# Side-chain recognition between a minibinder and a SUKH-4 protein

The target was a SUKH-4 family immunity protein from Cryptosporangium.

Target sequence: MPLTDTDIAAALADVLDGDLTLPYPGDWGIGPDGNGRTRVAVDPGLSSIVVDRADGTVLLVGPDGEESVINSSPDTLAEFAGRYSAALGAAAVPDEQDEADEYWESLGEELLERFRGIDPVAVEDAESFWSVAVEELGYGMHAPG

Starting minibinder: SLIKELKEILKEIKFLPEFLEKWFERRAYSFITKLENASGKKKEKVEKKAEKFLEFAKKRIERSKKKKKKKQ

Computed backbone of the complex, before any changes:
Amino acid sequence: MPLTDTDIAAALADVLDGDLTLPYPGDWGIGPDGNGRTRVAVDPGLSSIVVDRADGTVLLVGPDGEESVINSSPDTLAEFAGRYSAALGAAAVPDEQDEADEYWESLGEELLERFRGIDPVAVEDAESFWSVAVEELGYGMHAPG
Amino acid sequence: SLIKELKEILKEIKFLPEFLEKWFERRAYSFITKLENASGKKKEKVEKKAEKFLEFAKKRIERSKKKKKKKQ
Repeated sequence: MPLTDTDIAAALADVLDGDLTLPYPGDWGIGPDGNGRTRVAVDPGLSSIVVDRADGTVLLVGPDGEESVINSSPDTLAEFAGRYSAALGAAAVPDEQDEADEYWESLGEELLERFRGIDPVAVEDAESFWSVAVEELGYGMHAPG
Repeated sequence: SLIKELKEILKEIKFLPEFLEKWFERRAYSFITKLENASGKKKEKVEKKAEKFLEFAKKRIERSKKKKKKKQ
């Protein structure tokens, strides 16, 4: 059964609200895309994120029309986004730099394994959106402070 | 300087997949802006994060170069 824009907006409510810290640099919002898809984010002139209403696949679309899979559904996108944002808000980071580096690396590895368990297509390719995002998190470059 | 290294990375991101090129471009400019506007202890914290971004970016760029070289 095809998804509607309303179904997608409901699944992505927390993402669309704008309170999460996400790796995508563009703006989140529901909009038309055509071809049985709903746009859910846009980086004007550069890329967009769309949902295929027929099967729920979440795709990253580049300026040349190149497509890559982000998630298998808007529900798993929302869950990944929430977990990613929560991980960046971590409160238990050690004071020592070497321990902090290990903390972030371990957190990134844990998050990757969790993501693989939830939506394996999202992280099976090392070049995928979420694979890159969790590796970046593991470097600790977004740590509070 | 870190700002110089960040600007050099911007010349190398073309070897990345297109969506990562724009991703890293925005990160690099964000760090440059923060470094230009920060001082004291805040600048030291931004410097540490920028160093980690550079390490991450260099690793990803080298992976992409090796992948391209193998296909040739």

All structures and outcomes here were computed by structure prediction, and no binding was measured.

## The acidic patch and binder W23

The first design, K59→E + R60→Y + R63→G in binder helix 3, was predicted to bind far more weakly than the start. R60 had formed salt bridges with target E127 and E135, and R63 with E135, which K59 only grazed. The variant had no reliable placement. Stripping positive charge from opposite an acidic patch was a plausible cause, though no single replacement could be blamed.

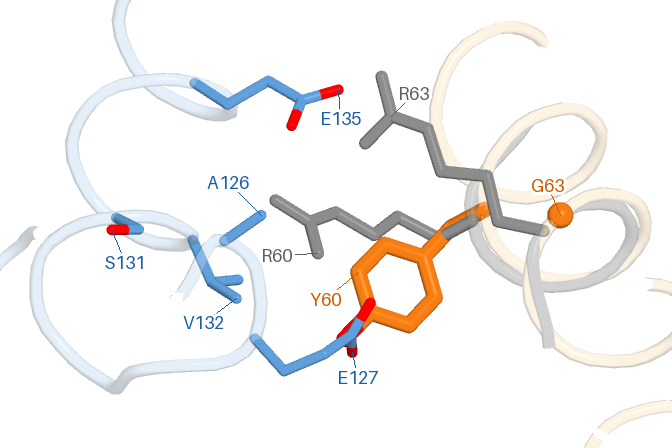
R60→Y + R63→G overlaid on the earlier pose near target A126, E127 and E135, with old side chains gray, new ones orange and target residues blue. Throughout, dashed lines are the polar contacts of just the one model drawn; a bond that most other predictions lack is treated as absent in the text.

W23→R + K49→N + E55→W also gave much weaker predicted binding. W23, in helix 2, had lain against target P23, F129, V132, A133 and E136, hydrogen-bonding to E136. In helix 3, K49 had touched target M141 and A143, and E55 target Y139. The new complex was too uncertain to interpret.

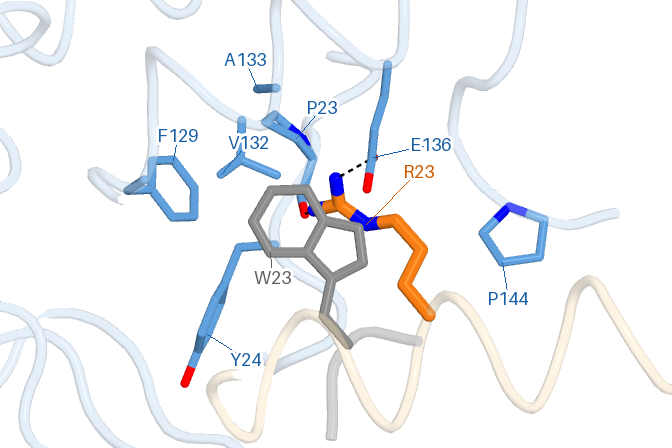
W23→R among target P23, F129, V132, A133 and E136.

Alone, W23→R was again predicted to bind far more weakly, with no dependable pose. Although arginine could in principle pair with target E136, this largely nonpolar site apparently needed the broad indole ring. The starting sequence remained the working design.

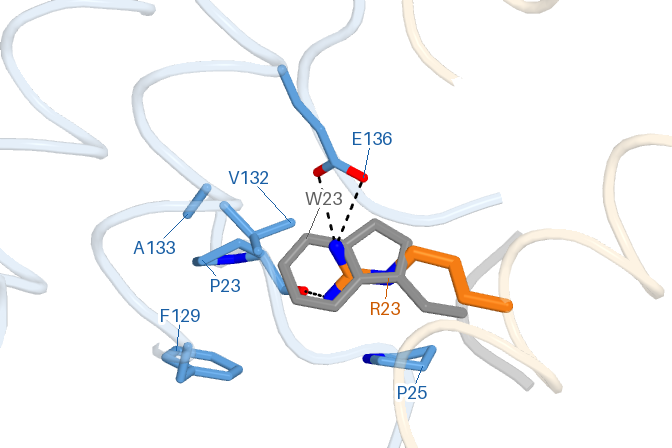
W23→R beside target P23, P25, F129 and E136.

## Charged side chains of helices 2 and 3

K49→G left predicted binding about the same. The lysine had packed against target M141 and A143 and hydrogen-bonded to the A143 backbone, whereas glycine merely brushed M141. Those lysine contacts seemed to contribute little, and the replacement was not kept.

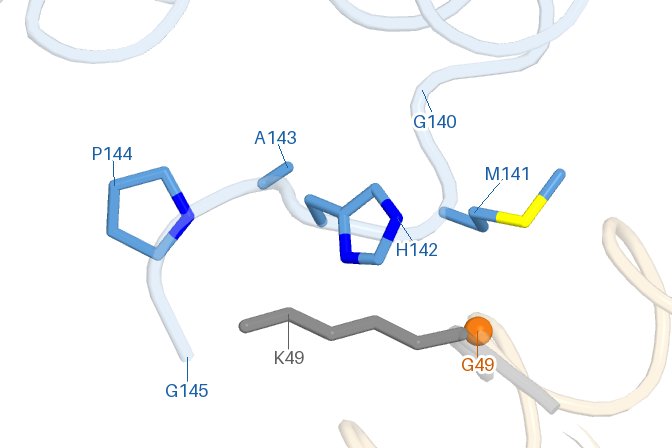
K49→G near target M141, H142 and A143.

Nor did K59→R appreciably change predicted binding. Both side chains were positive and only skimmed target E135 and Y139, so the working design kept its lysine.

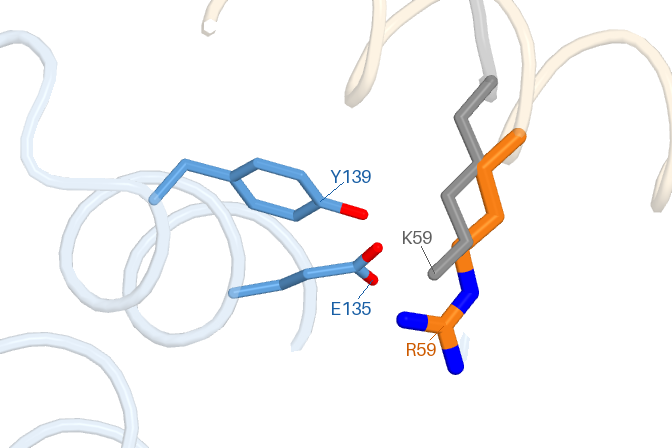
K59→R beside target E135 and Y139.

With R26→Y in helix 2, the binder was predicted to bind more weakly. Arginine had rested on target P25 and formed a salt bridge with target D43. Tyrosine held no lasting contact, suggesting that a neutral ring could not stand in for a long, positive side chain.

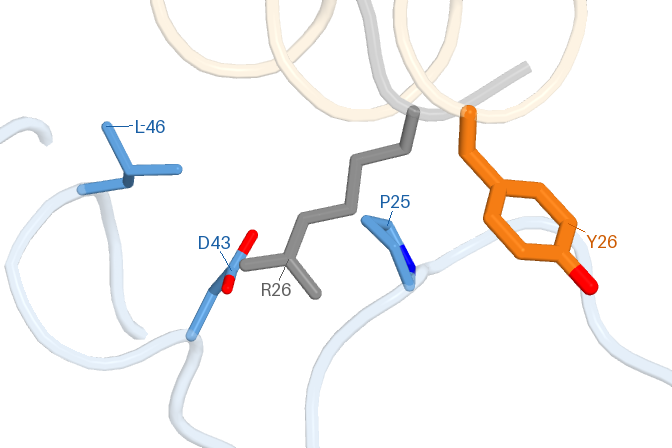
R26→Y near target P25, D43 and L46.

P17→R + R26→D + K59→Q weakened predicted binding greatly, and the variant could not be placed reliably. P17, in the loop before helix 2, had been at the fringe of target E127, and K59 was similarly peripheral. Aspartate at 26 would have faced the like charge of target D43, but losing the loop proline might also have mattered.

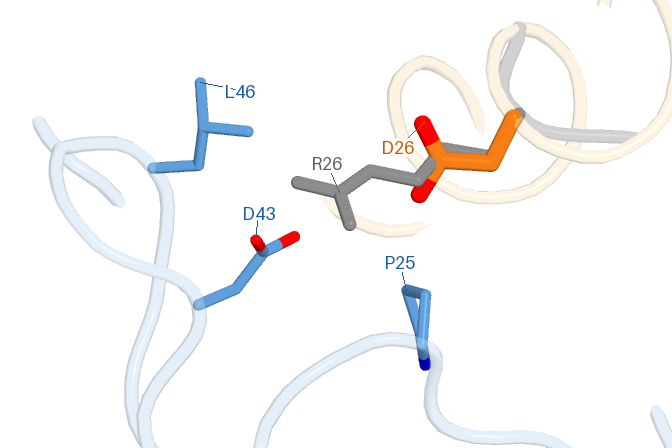
R26→D overlaid on the earlier pose near target P25, D43 and L46.

## Around target Y139 and M141

K52→M in helix 3 was predicted to bind more weakly. Methionine kept the lysine's contact with target Y139 and added G140 and M141, but gave up the salt bridge to target D101. Binder R60 also lost its pairing with target E127. The added packing apparently did not make up for the lost polar interactions.

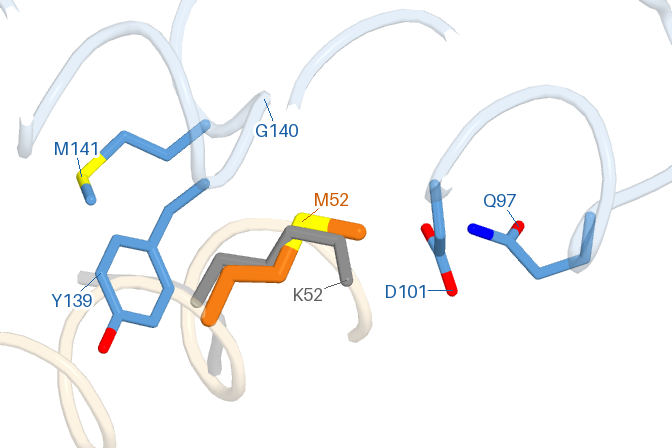
K52→M among target D101, Y139, G140 and M141.

Much weaker binding was predicted for R26→V + K45→L + F56→I, which yielded no trustworthy pose. The replacements removed the R26 charge that paired with target D43, the K45 side chain that hydrogen-bonded to the target G145 backbone, and the F56 ring that lay across target E135, E136, Y139 and M141. Their effects could not be separated.

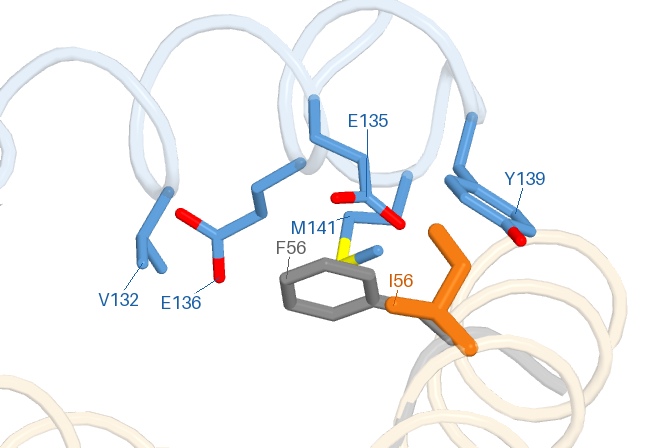
F56→I overlaid on the earlier pose near target E135, E136, Y139 and M141.

F53→I, also in helix 3, was predicted to bind far more weakly. Phenylalanine had contacted only target M141, yet the variant had no credible placement. The ring may have supported the binder's own fold as well, a role that a shorter, β-branched side chain could fill poorly.

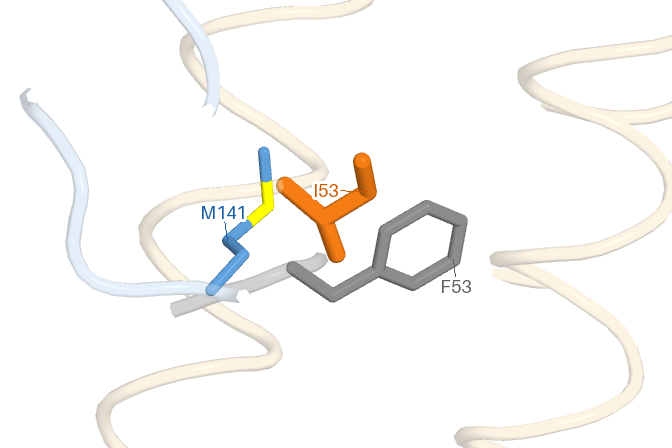
F53→I next to target M141.

E55→Q made little difference to predicted binding. Glutamine lay against target Y139 as the similarly shaped glutamate had, so the charge seemed unimportant. The working design was still the starting sequence.

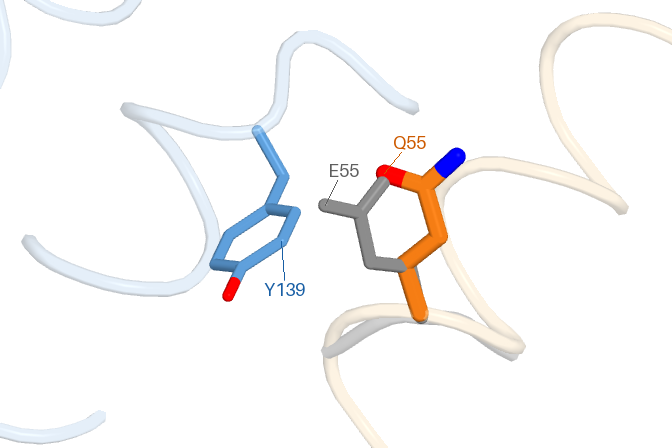
E55→Q against target Y139.

## Helix 1 and binder F19 and F56

The I13→L design was predicted to bind more tightly and became the working design. Neither side chain at this helix 1 position made steady contact with the target, and binder R60 lost its salt bridge to target E127, so the contacts did not explain the gain. Leucine may have suited the binder's helix or internal packing better.

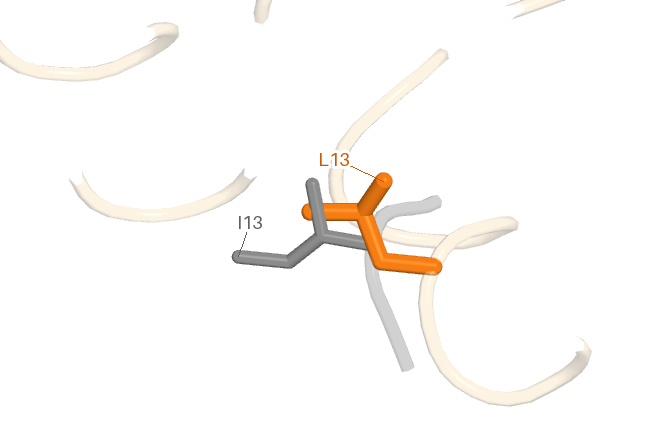
I13→L, with no target residue close enough to be drawn.

On this background, F19→Q in helix 2 sharply weakened predicted binding. The ring had packed against target L60 and F129, and the variant had no well-defined pose. A polar amide was probably a poor match for these hydrophobic partners.

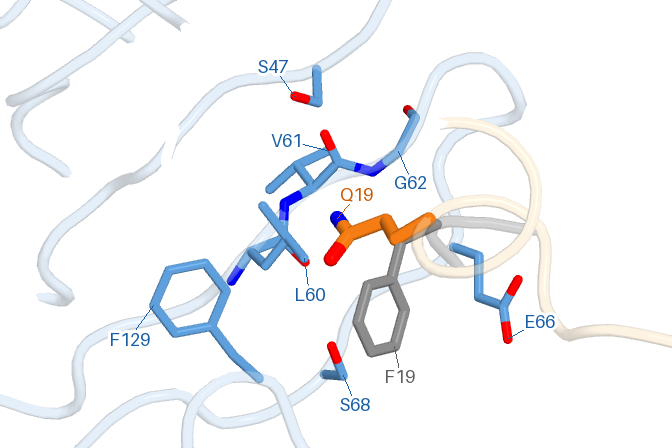
F19→Q overlaid on the earlier pose near target L60, V61 and F129.

F56→L was likewise predicted to bind far more weakly, and its position on the target was uncertain. Leucine preserved hydrophobicity, but in this sequence it may have been an inadequate substitute for the flat ring spanning target E135, E136, Y139 and M141.

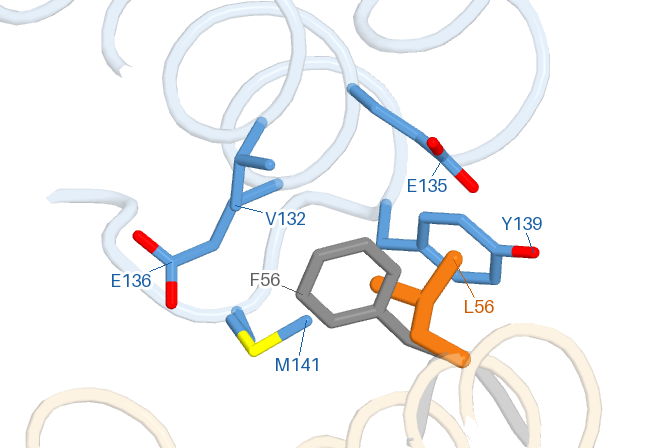
F56→L overlaid on the earlier pose near target E135, E136, Y139 and M141.

## Helix 3 from target Q97 to Y139

Tighter binding was predicted for K48→H, which joined I13→L in the working design. Lysine had simply rested against target Q97. Histidine kept that contact and hydrogen-bonded to target Q97 and D101, while binder K52 lost its salt bridge to D101. The imidazole appeared to take over as the aspartate's polar partner.

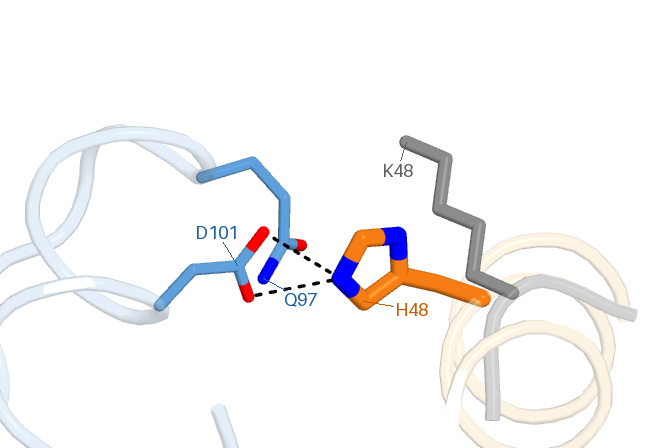
K48→H beside target Q97 and D101.

Repeated with H48 present, F56→L left predicted binding essentially unchanged and was not adopted. Leucine touched target E135, E136 and Y139, but not M141. Binder L20 gained contact with target E127, R60 left target V132, and R27 exchanged a hydrogen bond to target H142 for one to the target P23 backbone. The ring was therefore not indispensable, perhaps because H48 now steadied the helix on the target.

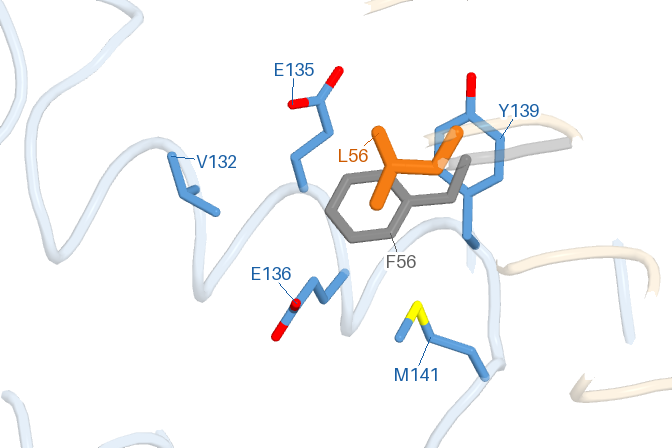
F56→L among target V132, E135, E136, Y139 and M141.

E18→K + K45→W + K49→Y was predicted to bind more tightly, and all three replacements were kept. In helix 2, K18 retained the contact with target P63 without the glutamate's like-charge proximity to target D64. K45 had by then no steady contact, whereas W45 packed against target D95, E96, Q97 and A100. Y49 gave up the lysine's hydrogen bond to the target A143 backbone, made one to target W104, and lay against W104, G140, M141 and A143.

Elsewhere, binder R27 shifted from target H142 to the M141 backbone, the binder E44 backbone hydrogen-bonded to target Q97, and binder K52 packed against target D101. Broader aromatic packing and reduced repulsion were both plausible contributors, but neither was isolated.

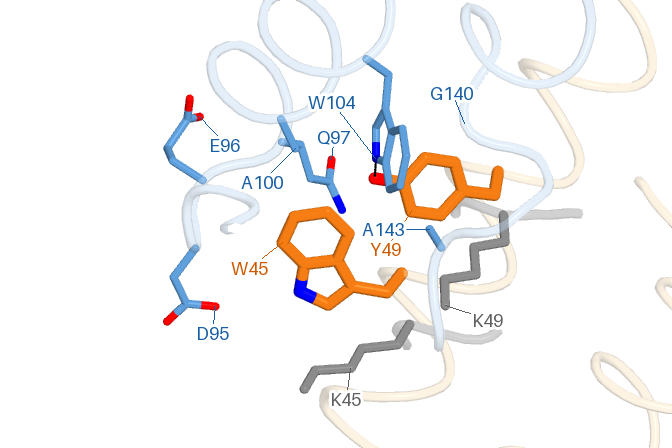
K49→Y + K45→W near target D95, E96, Q97, A100, W104 and A143.

## What the target wants from a binder

The best design carried I13→L + E18→K + K45→W + K48→H + K49→Y. It was predicted to bind far more tightly than the start, with a confidently modelled interface.

Final minibinder: SLIKELKEILKELKFLPKFLEKWFERRAYSFITKLENASGKKKEWVEHYAEKFLEFAKKRIERSKKKKKKKQ

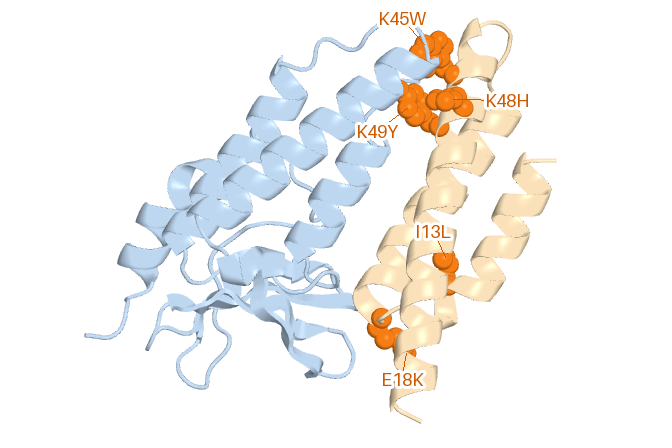
The final complex, with the target pale blue, the binder pale orange and side chains that differ from the start as orange spheres.

The predictions favored aromatic anchors at binder F19, W23 and F53, facing target L60, F129, V132 and M141. Phenylalanine was also the safer choice at binder 56, where tolerance of leucine depended on the background.

They favored positive charge opposite the target's acids, most clearly binder R26 at target D43. Binder R27 paired with target E136, and K59, R60 and R63 with the target's E127/E135 patch, though their individual importance was not established. Target D101 appeared to want a polar partner, such as binder H48 or K52.

As a group, binder K18, W45 and Y49 were favored, the rings extending the interface over target D95 to W104. Leucine was preferred at binder 13, away from the target, while 55 and 59 tolerated conservative changes. The predictions argued against polar residues at binder 19 and 23, isoleucine at 53, and trading the salt bridges of 26 or 52 for nonpolar bulk.